Interviewer: A glutamate on one of the target's helices sits amid leucine and tyrosine side chains, facing a nanobody's CDR3 loop. The target is an XRE family transcriptional regulator from Monoglobus pectinilyticus, and both chains are numbered sequentially, without antibody conventions.

Target: MIKIYTQFIRERIAKLRTQENISARELGFRLGQSGGYINSIENGNSLPSLRGFLNICEYFQITPHEFFNEDIEYPKILHDIMSGCSDLDKETLDSILVLINKINK

Starting nanobody: QVQLVESGGGLVQAGGSLRLSCAASGRTFSISHMGWFRQAPGKERESVAAINLSDGSTHYADSVKGRFTISRDNSKNTVYLQMNSLKPEDTAVYYCAAALQSLYGFPPVFKYWGQGTQVTVSS

Predicted structure:
Amino acid sequence: MIKIYTQFIRERIAKLRTQENISARELGFRLGQSGGYINSIENGNSLPSLRGFLNICEYFQITPHEFFNEDIEYPKILHDIMSGCSDLDKETLDSILVLINKINK
Amino acid sequence: QVQLVESGGGLVQAGGSLRLSCAASGRTFSISHMGWFRQAPGKERESVAAINLSDGSTHYADSVKGRFTISRDNSKNTVYLQMNSLKPEDTAVYYCAAALQSLYGFPPVFKYWGQGTQVTVSS
Repeated sequence: MIKIYTQFIRERIAKLRTQENISARELGFRLGQSGGYINSIENGNSLPSLRGFLNICEYFQITPHEFFNEDIEYPKILHDIMSGCSDLDKETLDSILVLINKINK
Repeated sequence: QVQLVESGGGLVQAGGSLRLSCAASGRTFSISHMGWFRQAPGKERESVAAINLSDGSTHYADSVKGRFTISRDNSKNTVYLQMNSLKPEDTAVYYCAAALQSLYGFPPVFKYWGQGTQVTVSS
């Protein structure tokens, strides 16, 4: 159980940084850590502290909830889509939903 | 997305001065801090100076206190690094960086980075 979550954390960090085309060394520096910080996490040699984890979520502009949602391939993109929809009226949202349902069917 | 463009680097004699500029564009309302970092060959990147865009407070590395000054131009989304009394040890690539607003009160995380500008101080 705990092994599943720790492996997910490592894989999710690697996925998010790869989606933004950033090396593990550069991400470590941008987080204010050493150049080996992210590599150590991704290789299974360490886990981020709670503070370190929250900083990683802030870097990727997602919440911890969005980070752990295994059903989401692109959490930042989905977050931005939801934000863009927040002011749309019902008619527009219904049209978007019709389109989404057609794509998925 | 935020783009940062540095300018003002170059070659200068020891004891001289340079002024670096960094223009920010794009979604700049999300930035809480801007700062300057540097990396000399074979060394780790280090913080030089930073400014909090909300209250104007500044922070400097000990090695540059009294010689370097960070400032901003609110009308242009631009920050400057005035570098006086330059030493050969200040030779490095200088990077402008911008940090997102922190939701948790932790130190800023610098997500956006410029390409860097070379500063060379000859003795």

How do they meet?

Designer: That glutamate, Glu58, hydrogen-bonds with the binder's Ser102 and the backbone of Leu103 and Tyr104. CDR3, where changes lie unless noted, also covers the target's Leu54 and Tyr59. All structures and outcomes here are model predictions, plausible but unconfirmed by experiment.

Interviewer: With that design as the template, what does p.Ser102Gly + p.Tyr104Lys + p.Phe106Tyr + p.Tyr112Phe do?

Designer: The modelled interface deteriorates, and the variant has no reliable placement. Glycine lacks the hydroxyl that bonds to the target's Glu58, and lysine brings charge beside its greasy Leu54. Either could matter.

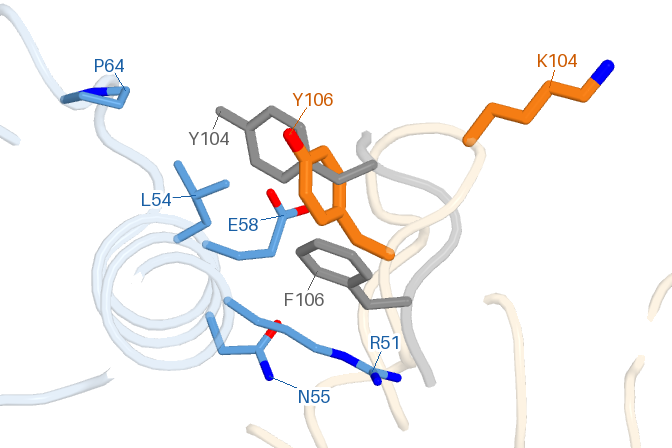
p.Phe106Tyr and p.Tyr104Lys near target Arg51, Leu54 and Glu58, with old side chains gray, new ones orange and target residues blue. In every panel, a dashed line is a polar contact in that particular model; the discussion ignores those that don't recur across predictions.

Interviewer: And p.Gln101Lys?

Designer: The modelled interface holds level, so the template stays. Neither side chain keeps a steady hold on the target, and new contacts from the binder's Leu100 and Phe106 bring no evident benefit.

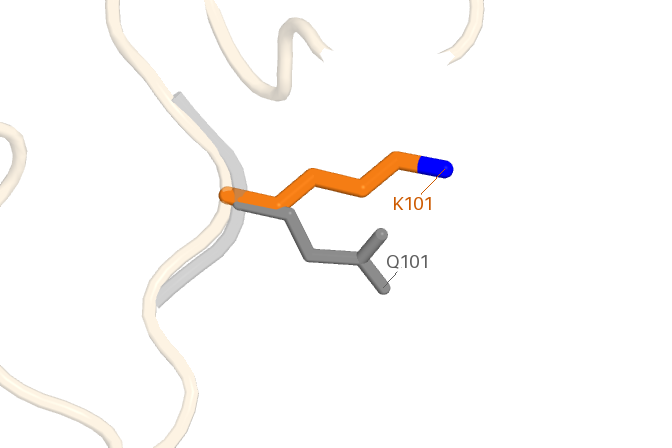
p.Gln101Lys, with no target residue near enough to draw.

Interviewer: What about p.Tyr104Lys + p.Phe106Tyr + p.Pro107Asp + p.Phe110Asp?

Designer: A sharp deterioration, with no trustworthy docking. The template's Tyr104 and Phe106 cover the target's Leu54, while Phe110 bonds backbone to backbone with its Arg30. So much added charge and a lost proline may disturb the loop.

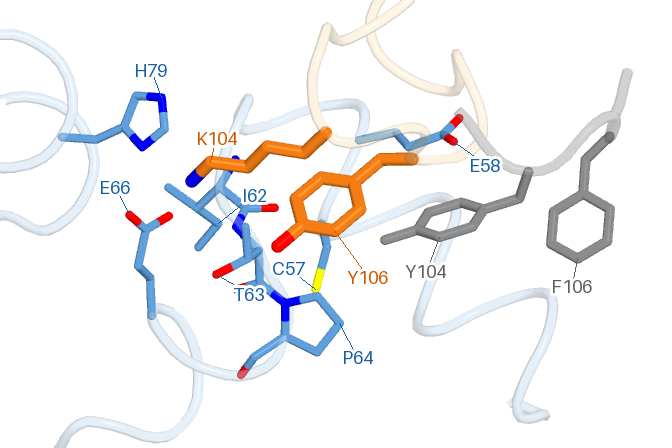
p.Tyr104Lys and p.Phe106Tyr overlaid on the template's pose, near target Cys57, Glu58 and Pro64.

Interviewer: Suppose we take p.Tyr104Glu + p.Phe106Leu + p.Val109Phe + p.Tyr112Trp.

Designer: The modelled interface deteriorates severely, leaving the arrangement uncertain. Glu104 might repel the target's Glu58, and Phe109 might crowd its Tyr59, but the causes cannot be separated.

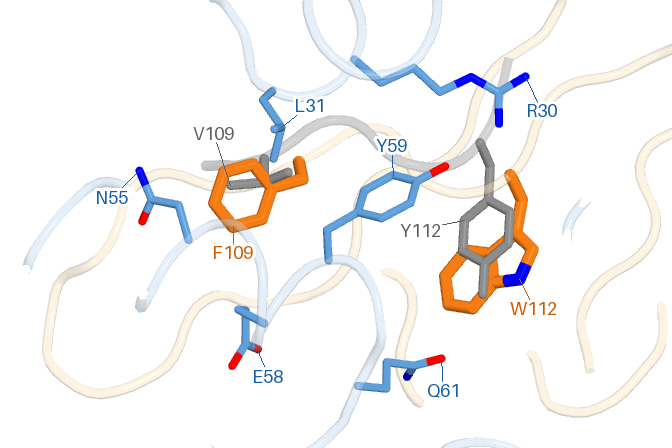
p.Val109Phe and p.Tyr112Trp near target Leu31, Tyr59 and Gln61.

Interviewer: How does p.Leu100Gly + p.Ser102Arg + p.Val109Asn + p.Lys111Tyr fare?

Designer: Again the modelled interface deteriorates heavily, with no dependable position. Each replaced residue touches the target in the template, and tyrosine cannot reproduce Lys111's salt bridge to the target's Glu20.

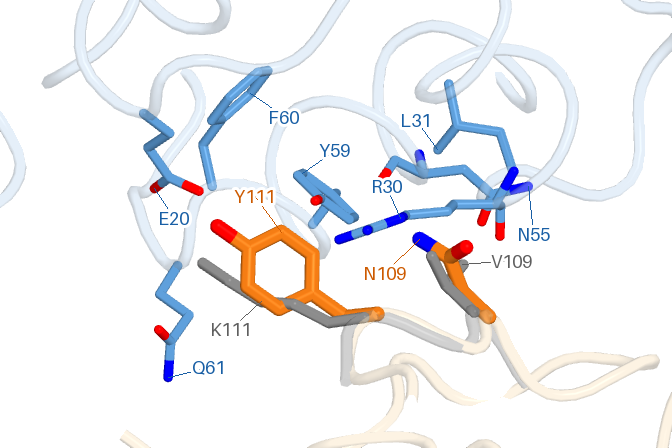
p.Lys111Tyr and p.Val109Asn overlaid on the template's pose, near target Glu20 and Tyr59.

Interviewer: And p.Val109Asn alone?

Designer: That suffices for the modelled interface to deteriorate. Valine nestles against the target's Leu31, Asn55 and Tyr59, whereas the asparagine variant finds no clear seat. Burying an amide probably costs hydrogen bonds to water that go unreplaced.

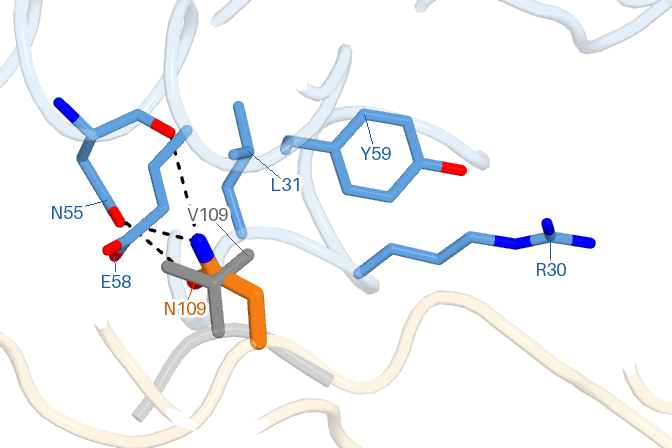
p.Val109Asn near target Leu31, Asn55 and Tyr59.

Interviewer: What of the longer amide, p.Val109Gln?

Designer: The modelled interface deteriorates here too, and placement is just as doubtful. Extra reach doesn't help, suggesting that polarity is the trouble.

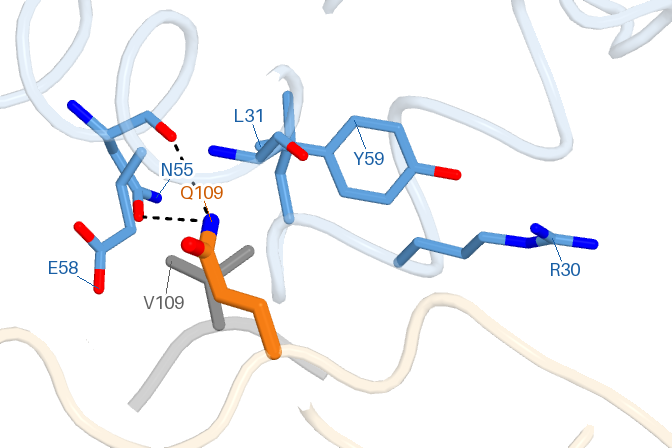
p.Val109Gln near target Leu31, Asn55 and Tyr59.

Interviewer: What happens with p.Lys111Arg?

Designer: The modelled interface improves, and this becomes the template. Arginine keeps the salt bridge to the target's Glu20 and the bond to Tyr59's backbone, and lies against Gln61 instead of hydrogen-bonding to it. Binder backbone bonds to Arg30 and Glu58, from positions 111 and 104, disappear, and Arg30's positive charge is close. However, the framework's Gln39 now meets the target's Phe29, and its Glu44 meets Ser34 and Gly35. The broad guanidinium group may seat the whole nanobody better.

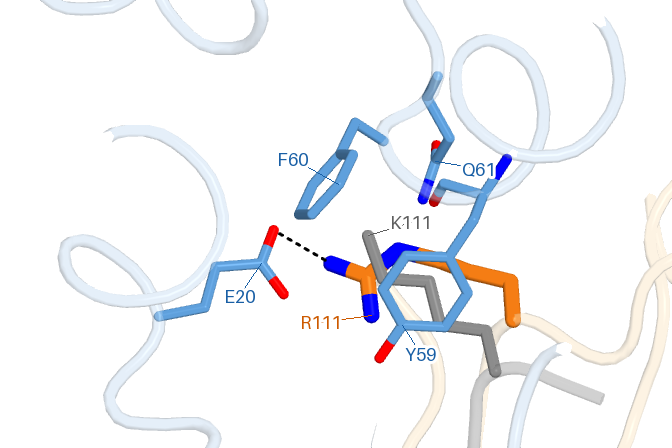
p.Lys111Arg near target Glu20, Tyr59 and Gln61.

Interviewer: From there, p.Ser102Leu + p.Tyr104Ser + p.Phe106Tyr + p.Arg111His?

Designer: The modelled interface deteriorates greatly, without a credible fit. Leucine cannot supply serine's bond to the target's Glu58, and histidine, shorter and mostly neutral, is probably a poor partner for its Glu20.

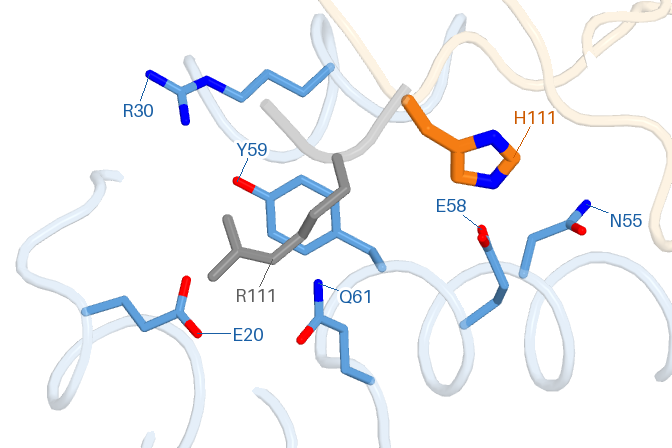
p.Arg111His near target Glu20, Tyr59 and Gln61.

Interviewer: What does p.Tyr112Ser do?

Designer: It makes the modelled interface deteriorate. In this template Tyr112 hydrogen-bonds to the target's Gln61. Serine has no lasting contact, presumably because it is too short.

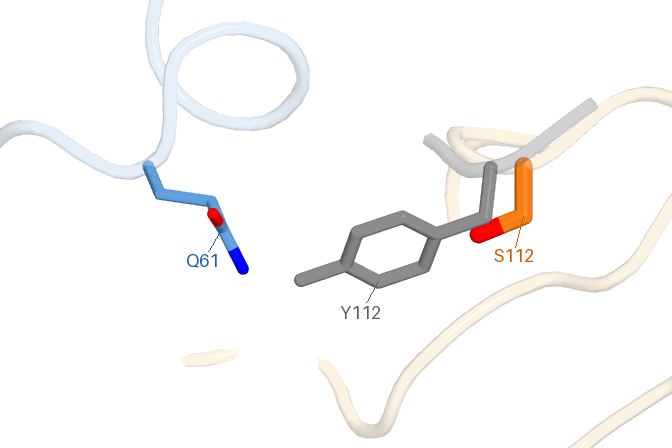
p.Tyr112Ser near target Gln61.

Interviewer: And p.Val109Ile?

Designer: The modelled interface is essentially unchanged, so valine stays. Isoleucine still touches the target's Asn55 and Tyr59, though no longer Glu58. Another branched hydrocarbon appears acceptable where amides are not.

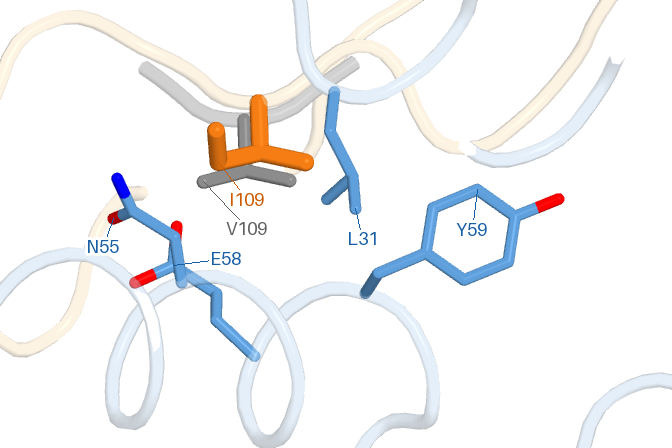
p.Val109Ile near target Asn55, Glu58 and Tyr59.

Interviewer: How about p.Arg111Trp?

Designer: By itself it causes a steep deterioration and leaves the docking unresolved. Tryptophan could in principle lie against the target's Tyr59, but it has no charge for Glu20, and its rigid bulk may not fit.

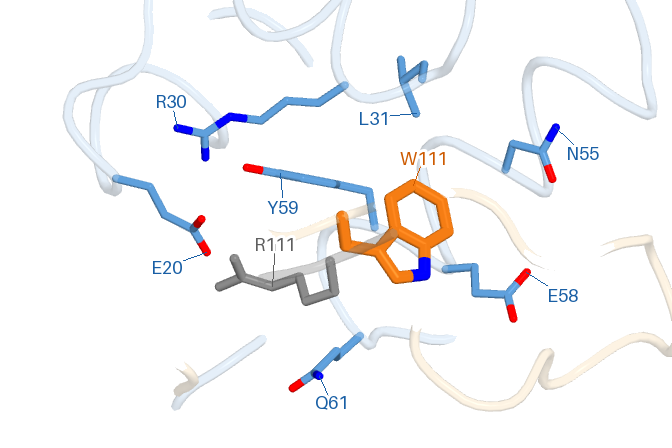
p.Arg111Trp near target Glu20, Arg30 and Tyr59.

Interviewer: Consider p.Tyr104Leu + p.Val109Ala + p.Arg111Leu + p.Tyr112Trp.

Designer: The modelled interface deteriorates badly, and no placement is convincing. The bridge to the target's Glu20 becomes impossible, and alanine offers its Tyr59 less surface. That says little about the other changes individually.

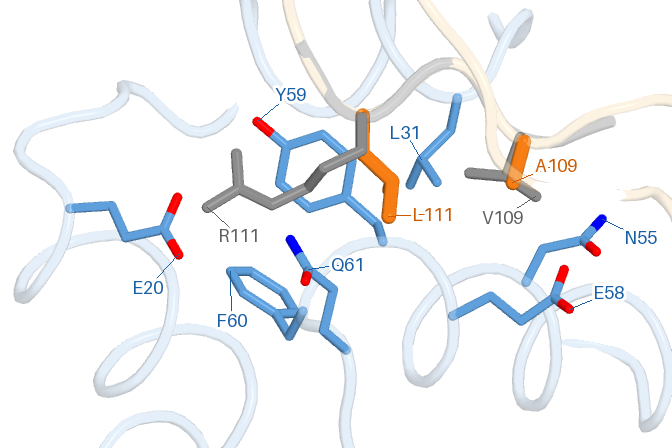
p.Arg111Leu and p.Val109Ala overlaid on the template's pose, near target Glu20 and Tyr59.

Interviewer: And p.Leu100Ile + p.Leu103Phe + p.Tyr104Arg + p.Phe110Trp?

Designer: Another large deterioration, with the binder's position in doubt. Arginine puts charge where Tyr104 rests on the target's Leu54. Leu103 and Phe110 only graze the target in this template, so their larger replacements might instead upset the loop.

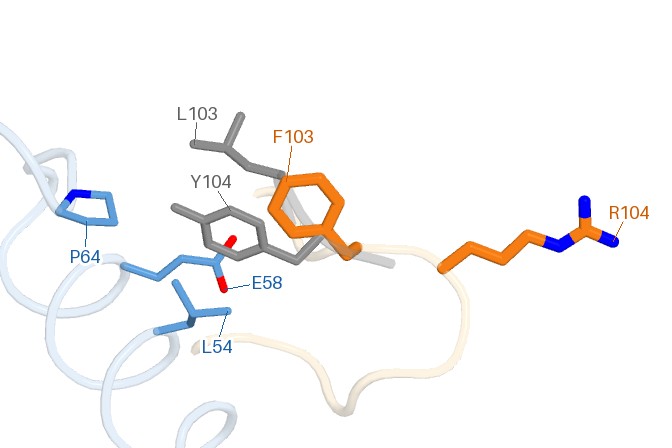
p.Tyr104Arg and p.Leu103Phe overlaid on the template's pose, near target Leu54, Glu58 and Pro64.

Interviewer: What about p.Asn52Lys + p.Leu100Pro + p.Tyr104Leu + p.Phe106Leu?

Designer: Here the modelled interface improves, giving a new template. Like the tyrosine, Leu104 touches the target's Leu54 and Glu58, but it also reaches Cys57, Thr63 and Pro64, and its backbone bonds to Glu58 again. Leu106 stays on Leu54 and exchanges Arg51 for Glu58. Pro100 keeps contact with Gln61, and the binder's Leu103 now meets Gln61 and Ile62, although Arg111 and Tyr112 let go of Gln61. Position 52, in CDR2, has no steady target contact before or after.

Compact leucines may settle into this largely nonpolar patch better than flat rings, and proline may stiffen the loop, but no single change can claim the gain.

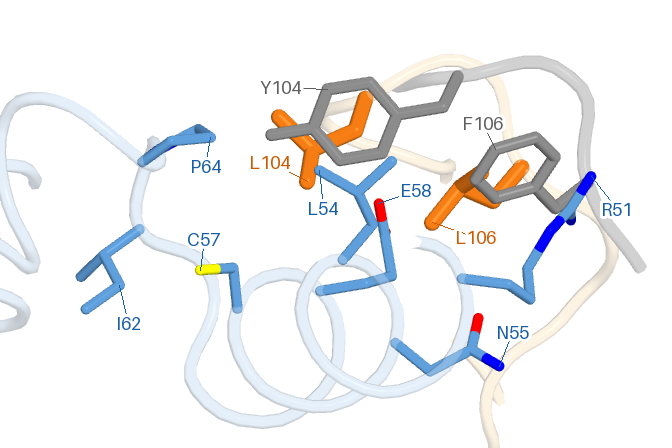
p.Tyr104Leu and p.Phe106Leu near target Leu54, Cys57 and Pro64, with the old binder overlaid on the new pose.

Interviewer: On that template, p.Pro100Leu + p.Gln101Lys + p.Leu104Phe + p.Arg111Lys?

Designer: The modelled interface deteriorates drastically, with no assured fit. A ring may not suit the space leucine fills beside the target's Cys57 and Pro64, though the reversions at 100 and 111 could also contribute.

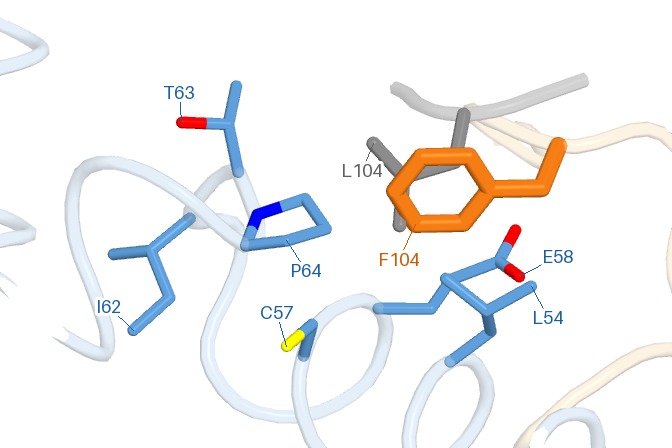
p.Leu104Phe near target Leu54, Cys57 and Pro64.

Interviewer: And p.Pro100Asp + p.Leu104Ile + p.Leu106Met + p.Val109Ile?

Designer: The deterioration is large, and the docking unreliable. Aspartate puts charge where proline touches the target's Gln61. The other changes stay hydrophobic but alter the shapes around its Leu54 and Tyr59, so the cause remains open.

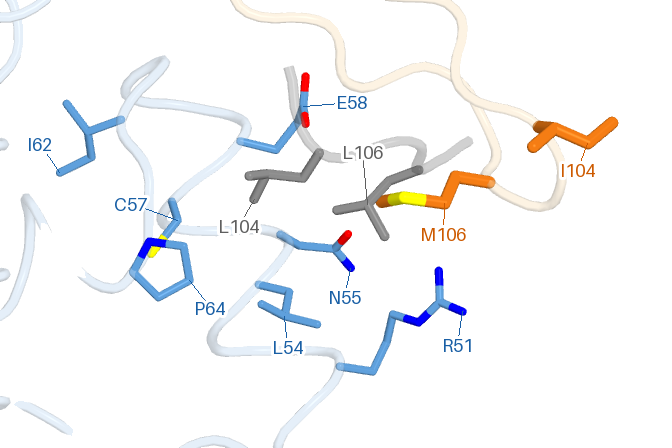
p.Leu104Ile and p.Leu106Met overlaid on the template's pose, near target Leu54, Cys57 and Glu58.

Interviewer: What does p.Arg111Lys do alone?

Designer: The modelled interface deteriorates. Lysine keeps the target's Glu20 and Tyr59 as partners, gains hydrogen bonds with Arg30 and Tyr59's backbone, and avoids arginine's closeness to the positive Lys76. The contacts don't explain the loss, but arginine comes out ahead in both backgrounds.

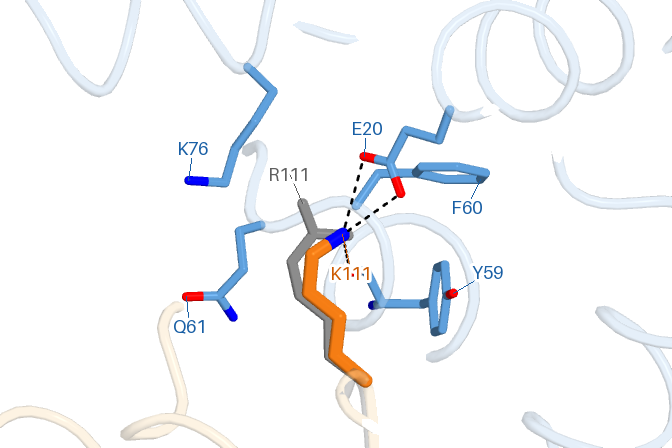
p.Arg111Lys near target Glu20, Tyr59 and Lys76.

Interviewer: And p.Leu106Glu?

Designer: With glutamate, the modelled interface deteriorates. Its backbone bonds to the target's Arg51, but no salt bridge forms, and contact with Leu54 and Glu58 goes. The binder's Pro100 and Leu103 also leave Gln61, and Leu103 leaves Ile62, while Arg111 and Tyr112 return to Gln61. Losing nonpolar cover beside an acidic residue probably shifts the loop.

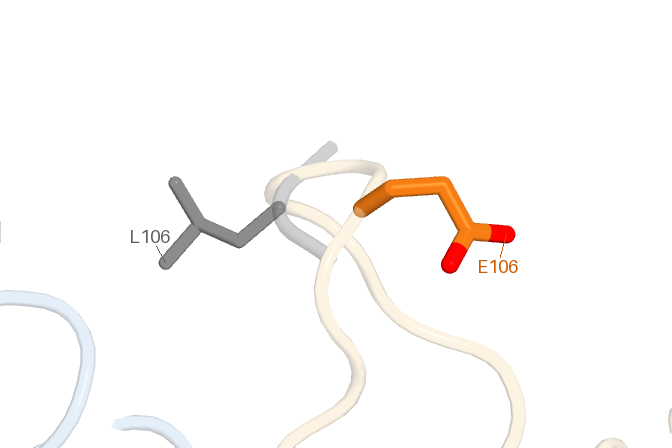
p.Leu106Glu, with the old binder overlaid on the new pose and no target residue near enough to draw.

Interviewer: Which design comes out best overall?

Designer: The one carrying p.Asn52Lys + p.Leu100Pro + p.Tyr104Leu + p.Phe106Leu + p.Lys111Arg. Its modelled interface is confidently placed and greatly improved over the start.

Final nanobody: QVQLVESGGGLVQAGGSLRLSCAASGRTFSISHMGWFRQAPGKERESVAAIKLSDGSTHYADSVKGRFTISRDNSKNTVYLQMNSLKPEDTAVYYCAAAPQSLLGLPPVFRYWGQGTQVTVSS

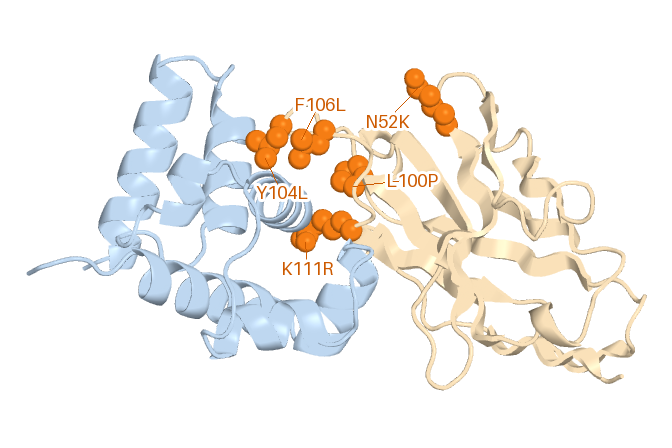
The final complex, target pale blue and binder pale orange, with side chains that differ from the start as orange spheres.

Interviewer: So what does this target want from a binder?

Designer: The predictions favor arginine at binder position 111, bridging to the target's Glu20 and resting on Tyr59. They favor a small branched hydrocarbon at 109, also against Tyr59, and leucines at 104 and 106 over Leu54, supported as a set with Pro100. The target's Glu58 takes hydrogen bonds from Ser102 and the loop backbone. The framework's Arg45 pairs with the target's Glu26, and Trp113 lies against its Arg30.

The predictions disfavor amides at 109, glutamate at 106, tryptophan at 111 and, at least where tyrosine reaches Gln61, serine at 112. Charge at 104 also looks risky, though it only appears alongside other changes.